Engineer: The target is an HTH cro/C1-type domain-containing protein.

Target sequence: MTEQFSRWDSAEYLKTEEDMANYLDACMEEAGDDPAFIAKALGTIARARGMTQVARDAGLSRESLYRALSGEGNPEFGTILKVVKALGLKLHAST

Starting minibinder: SLKELARRMFDRAFRSFDPDDPQARRILDFFYADLDGAETPEEIRYLFRVFARIFSRRRPEYRRYFEERFEVIDEEVEREERRQ

Backbone model:
Amino acid sequence: MTEQFSRWDSAEYLKTEEDMANYLDACMEEAGDDPAFIAKALGTIARARGMTQVARDAGLSRESLYRALSGEGNPEFGTILKVVKALGLKLHAST
Amino acid sequence: SLKELARRMFDRAFRSFDPDDPQARRILDFFYADLDGAETPEEIRYLFRVFARIFSRRRPEYRRYFEERFEVIDEEVEREERRQ
Repeated sequence: MTEQFSRWDSAEYLKTEEDMANYLDACMEEAGDDPAFIAKALGTIARARGMTQVARDAGLSRESLYRALSGEGNPEFGTILKVVKALGLKLHAST
Repeated sequence: SLKELARRMFDRAFRSFDPDDPQARRILDFFYADLDGAETPEEIRYLFRVFARIFSRRRPEYRRYFEERFEVIDEEVEREERRQ
């Protein structure tokens, strides 16, 4: 199988935020029962968006946001929902 | 080490990105932050499956790449777990 990769172009970059939503969906599918991994996944998205701005939009200090998304704490579900909303994501349930 | 092995695989996958393009830089930072934040062999295993899934519609060559490398990573994770 070929391992050559075509160069990324600017049109693909325009879907970065959609890619972040797809990334969270993929994490939930593969390891949705691992709360530390999911918290860290949200942290990765938050860092890509800018921790200062995400904290502001979530109504959290940067320290509280970092701690909530470190995978080492037990953040309240309400805190997680604020972060998800600040990231511009919507949660949907399916069966 | 497992993380060094995974990093070499990421380096090969993403060498076509232009690091001087700000949008490409954000994407590269995103992918490598996951690898850097992985603290267990299992988390590295999850990342390869995650990346295979997120590339499934747009970049089939990346999906195939991570799927094929998942087998190598999975074997190394099992080897390290047997040592313990």

Analyst: Every structure and binding outcome here is a computed prediction, and none is measured.

Engineer: With the starting design as the baseline, what does E43D do?

Analyst: It is expected to reduce affinity. E43, on the binder's third helix, lies against target F37 and forms a salt bridge with target K40. The mutant has no reliable bound pose. Aspartate keeps the charge but is a methylene shorter, so reach may be the problem.

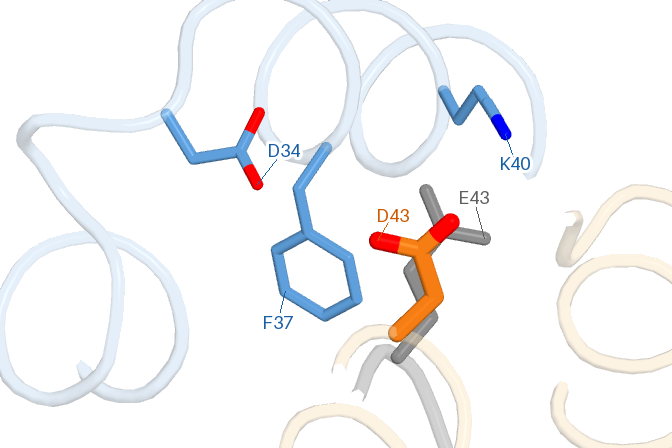
E43D overlaid on the baseline pose near target D34, F37 and K40, with the old side chain gray, the new one orange and target residues blue. Dashes in these pictures mark polar contacts in a single prediction; some don't hold up in repeat predictions, and the text doesn't count them.

Engineer: What about D34E, V50W and Y65M together?

Analyst: Predicted binding is weaker. In the baseline, the binder's second-helix D34 hydrogen-bonds to target Y23 and T44, third-helix V50 nestles among target Y23, A26, C27 and E30, and fourth-helix Y65 touches target E3 and F5. Tryptophan could crowd the valine's site, but the mutant's placement is uncertain and no edit can be singled out.

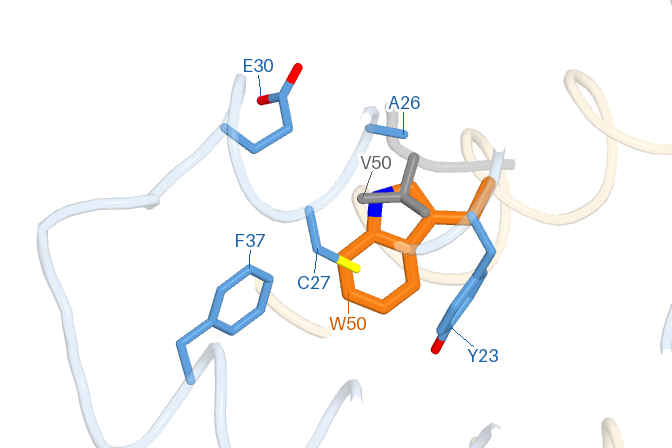
V50W with target Y23, A26, C27, E30 and F37.

Engineer: How does the combination of R26M, R49H and E68L fare?

Analyst: This mutant is predicted to bind worse, with no dependable pose. The binder's R26, on helix two, has no lasting target contact, while R49, on helix three, rests against target E30. Replacing helix four's E68 removes a negative charge near target E3, which might seem helpful, but the individual effects cannot be separated.

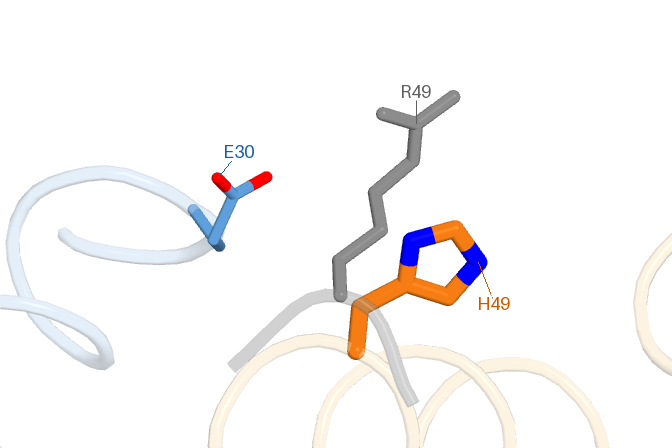
R49H superimposed on the baseline pose beside target E30.

Engineer: And Y46H?

Analyst: Predicted affinity is about the same, so the baseline stays. On the binder's third helix, histidine keeps tyrosine's contacts with target A31 and F37 and adds a hydrogen bond to target E30. The pose shifts, bringing binder F51 against target Y23, while losses include binder I27's contact with target Y13 and binder R12's salt bridge to target E3. The changes may cancel out.

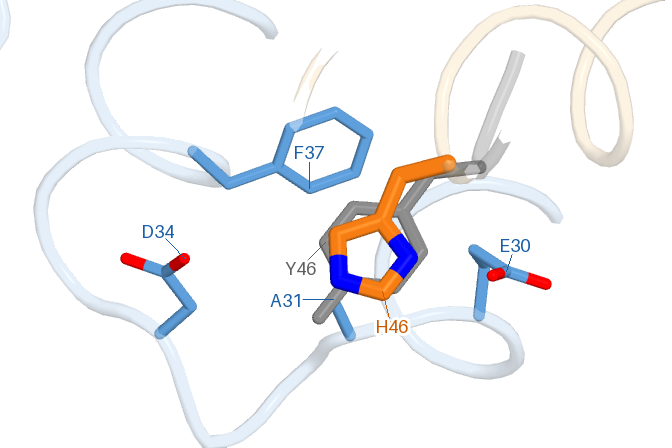
Y46H among target E30, A31, D34 and F37.

Engineer: What happens with F30D?

Analyst: Predicted binding weakens, and no convincing complex emerges. F30, on the binder's second helix, fills a largely nonpolar patch formed by target M20, Y23, T44, I45 and A48. Aspartate probably covers too little of it, and burying a charge there would be costly.

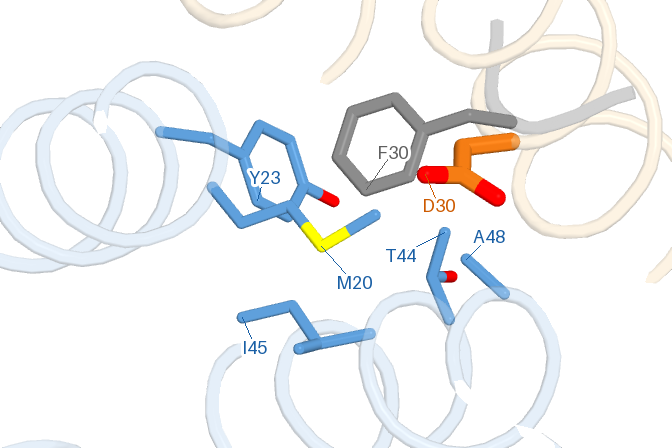
F30D placed on the baseline pose with target M20, Y23, T44, I45 and A48.

Engineer: Suppose we combine R12N, D21W and Y46F.

Analyst: Together they are expected to reduce affinity, and the pose becomes uncertain. Asparagine cannot keep the salt bridge from the binder's first-helix R12 to target E3. Binder D21 is a loop residue without a consistent partner, and Y46F removes the hydroxyl from the ring beside target A31 and F37. Any of these could contribute.

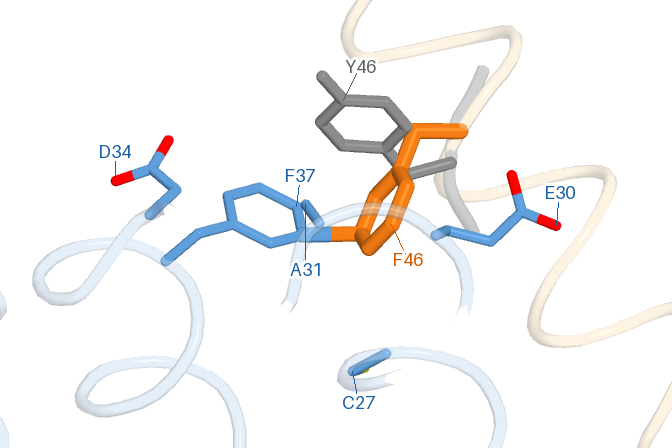
Y46F with target C27, E30, A31, D34 and F37.

Engineer: What does D21R do alone?

Analyst: The mutant is predicted to bind worse and has no well-defined position on the target. The original loop aspartate makes no persistent target contact, so the contacts do not explain this result.

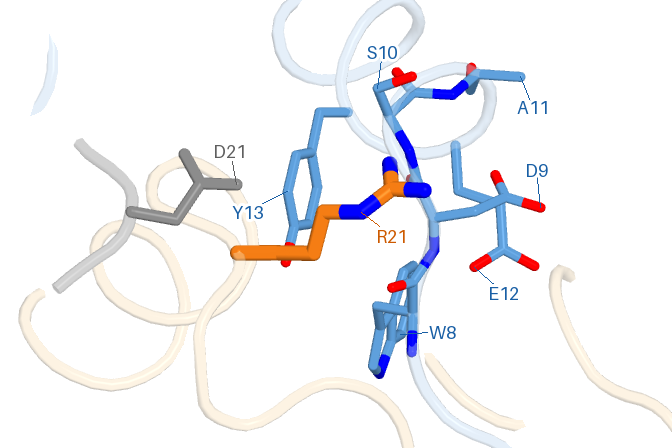
D21R overlaid on the baseline pose near target W8, D9, S10, A11, E12 and Y13.

Engineer: How about R26E, E42Q and Y46K?

Analyst: Predicted binding is much stronger, and this mutant becomes the baseline. Binder position 26, previously unengaged, now forms a salt bridge with target K15. Binder K46 retains the contacts with target A31 and F37 and adds a salt bridge to the target's D34. Position 42, on the binder's third helix, has no regular partner before or after.

The pose also shifts. Binder F30 gains contact with target Y13 and L14, and binder R49 pairs with target E30. Meanwhile, binder R12 loses target E3, binder F17 leaves target W8, and the binder's D34 loses its hydrogen bond to target T44. Better charge matching is a plausible explanation, though no single edit can take the credit.

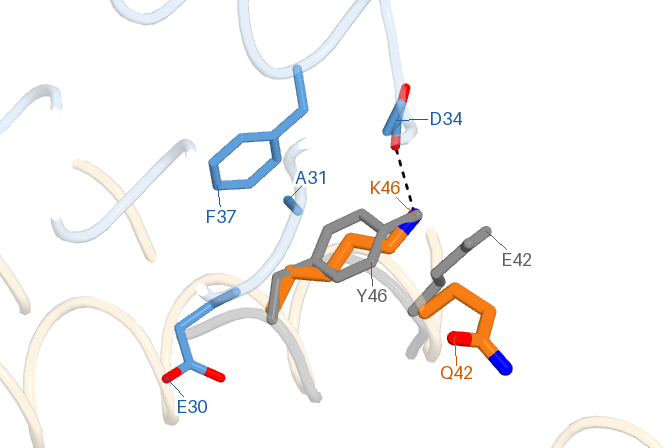
Y46K and E42Q, with the old binder laid onto the new pose, near target E30, A31, D34 and F37.

Engineer: From that baseline, what does K46L do?

Analyst: It is expected to reduce affinity sharply, leaving no trustworthy pose. Lysine offers a hydrocarbon stem to target A31 and F37 and a charged tip to the target's D34. Leucine is hydrophobic but cannot form that salt bridge, which suggests that nonpolar contact alone is insufficient here.

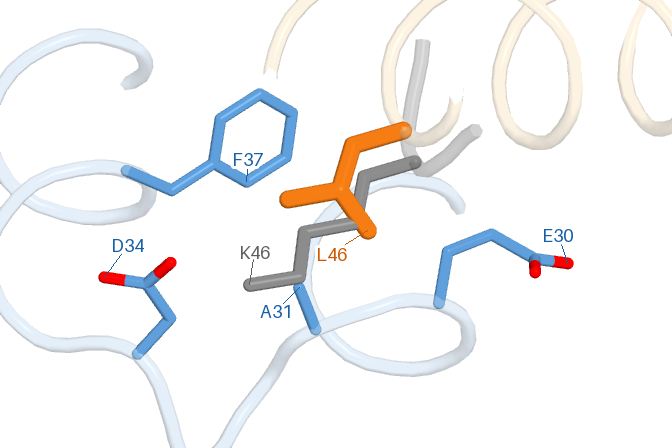
K46L beside target E30, A31, D34 and F37.

Engineer: And K46E?

Analyst: Predicted binding is far weaker. Glutamate still lies against target A31 and F37, but it puts a negative charge near the target's D34, replacing attraction with likely repulsion. Together with the leucine mutant, this points to the positive charge as important in this baseline.

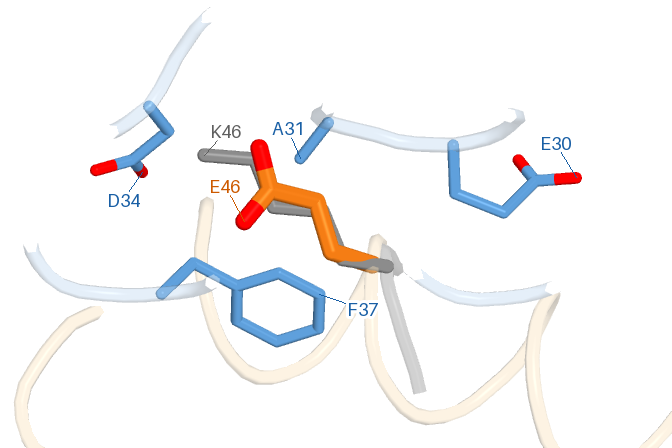
K46E with target E30, A31, D34 and F37.

Engineer: What comes of D29P, R49Y and R53L together?

Analyst: The mutant is predicted to bind much worse, and its placement is unresolved. Binder D29 touches target W8 from helix two, which proline could distort. On helix three, binder R49 and R53 both form salt bridges with target E30, and neither replacement can do so. Backbone disruption and lost charge pairing are both possible causes.

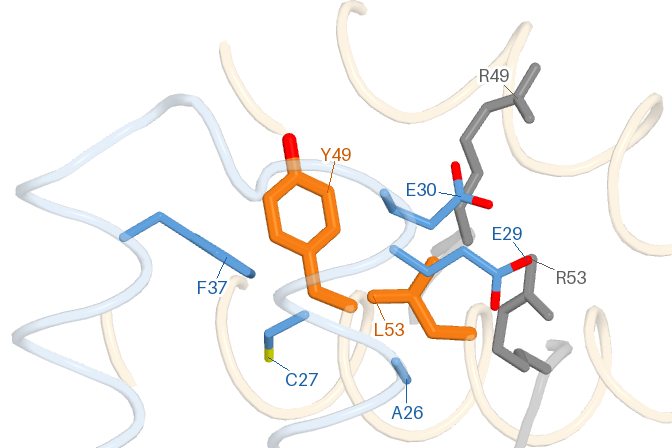
R53L and R49Y near target A26, C27, E29, E30 and F37.

Engineer: What about R53E by itself?

Analyst: That edit is expected to reduce affinity. The binder's arginine lies along target A26, E29 and E30 and pairs with E30, whereas glutamate holds no stable contact. Binder R57 also loses its hydrogen bond to target N22. This acidic stretch of the target probably disfavors another negative charge.

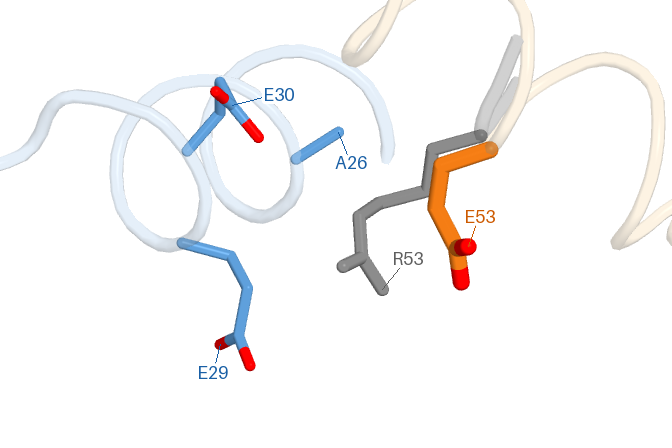
R53E with target A26, E29 and E30.

Engineer: How does R57W compare with the baseline?

Analyst: Its predicted binding is weaker. Farther along the binder's third helix, tryptophan touches target N22 but lacks arginine's hydrogen bond to it. Binder R58 gains a salt bridge with target D19, while binder R49 loses its bridge to target E30. A flexible hydrogen-bond donor seems to suit this polar site better than a bulky ring.

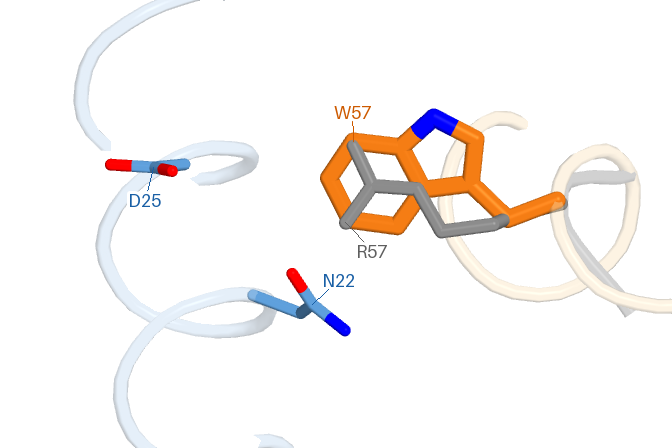
R57W beside target N22 and D25.

Engineer: What is the effect of Y32K?

Analyst: Predicted affinity is essentially unchanged, and the edit is not kept. Neither side chain engages the target consistently from this spot on the binder's second helix. Contact with target Y13 passes from binder I27 to binder D29, apparently an even trade.

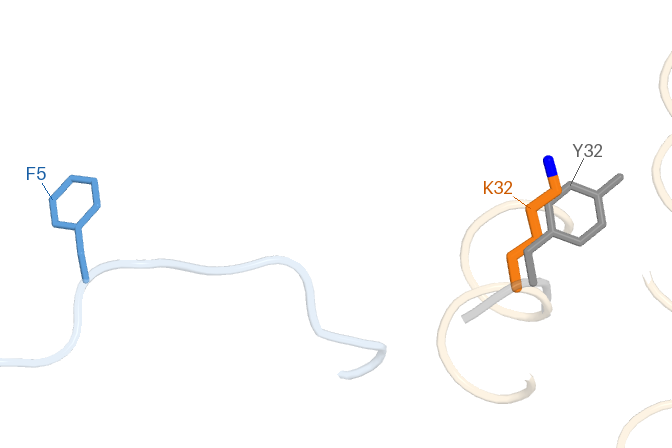
Y32K with target F5.

Engineer: And D34E on its own?

Analyst: It is expected to enhance affinity, and the mutant becomes the baseline. The binder's aspartate only grazes target Y23 in the shifted pose, while the longer glutamate hydrogen-bonds to target T44. The extra reach plausibly restores that link, and the gain comes despite binder R49 losing its salt bridge to target E30. The earlier mutant containing D34E has a different baseline and also carries V50W and Y65M, so it says little about this edit alone.

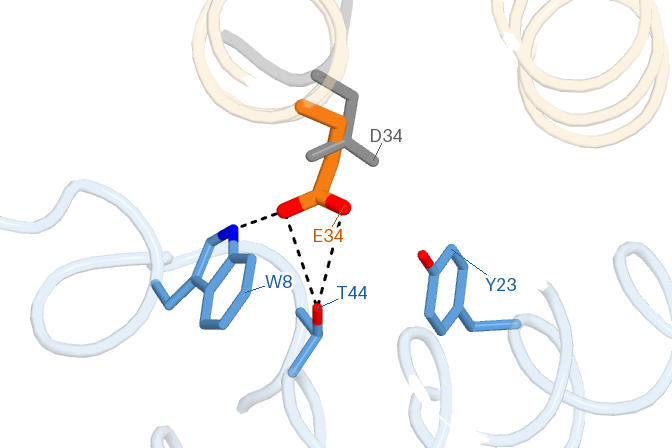
D34E near target W8, Y23 and T44.

Engineer: What do D11E, F30Q and R64E do together?

Analyst: They make predicted binding weaker. Binder positions 11 and 64, on the first and fourth helices, have no sustained target contact either way. Binder F30 sits against target Y13, L14, Y23 and T44, but glutamine touches target A11 instead, and binder E43 loses contact with target F37. Losing the ring is the likeliest cause, consistent with F30D, although this mutant does not isolate it.

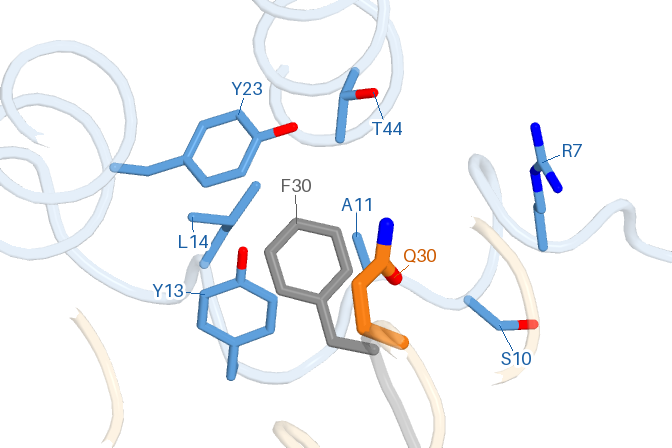
F30Q with target R7, S10, A11, Y13, L14, Y23 and T44.

Engineer: How does Q23K fare?

Analyst: It is predicted to bind about as well as the baseline and is not carried forward. On the binder's second helix, glutamine only brushes target Y13 and D19. Lysine leans on Y13 and forms a salt bridge with D19, and binder E26 is no longer close to the like charge of target E12. These favorable-looking contacts do not explain the flat outcome.

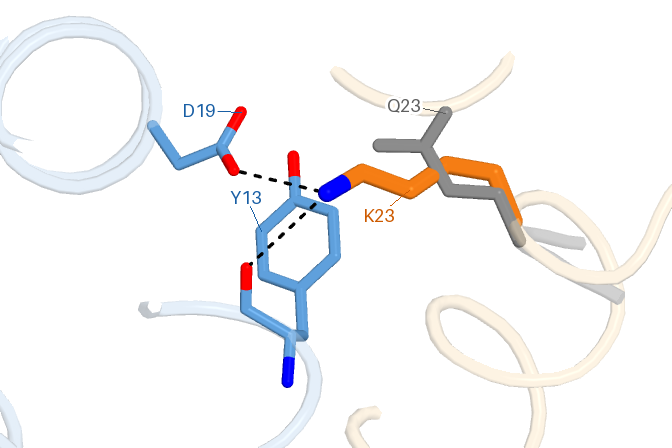
Q23K beside target Y13 and D19.

Engineer: Which design is best overall?

Analyst: The one carrying R26E, D34E, E42Q and Y46K. It is predicted to bind far better than the starting design, with a confidently modelled interface.

Final sequence: SLKELARRMFDRAFRSFDPDDPQAREILDFFYAELDGAETPQEIRKLFRVFARIFSRRRPEYRRYFEERFEVIDEEVEREERRQ

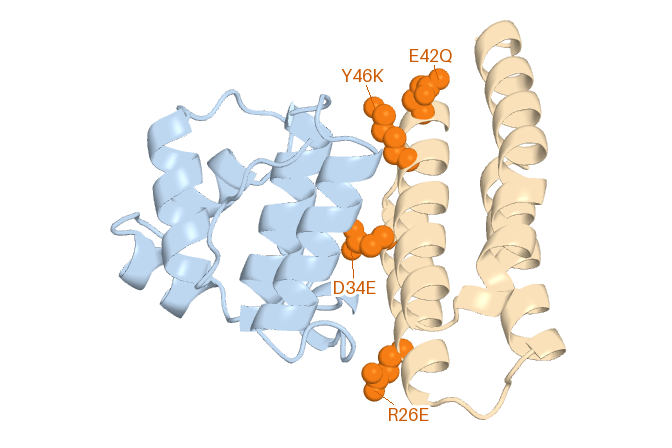
The whole final complex, with the target pale blue, the binder pale orange and side chains that differ from the start as orange spheres.

Engineer: What does this target want from a binder?

Analyst: The predictions favor a nonpolar center bordered by matched polar groups, carried on the binder's second and third helices. Binder F30 supplies an aromatic ring for target Y13, L14, Y23 and T44. Binder I27, L47, V50, F51 and I54 extend the hydrophobic face across target Y13, Y23, A26, C27 and F37, though none of them is tested alone.

Around that center, the predictions favor lysine at binder position 46 for the target's D34, arginine at 53 for target E30, and a hydrogen-bond donor such as arginine at 57 for target N22. Glutamate does better than aspartate at binder position 43, facing target K40, and in the shifted pose at 34, facing target T44. Binder E26 pairs with target K15, but its separate contribution is unknown.

The changes to avoid, by these predictions, are replacing the ring at binder position 30 with a polar group, putting acids at 46 or 53, shortening the glutamate at 43, and trading K46 or R57 for hydrophobic bulk. An added salt bridge or hydrogen bond does not by itself ensure stronger predicted binding.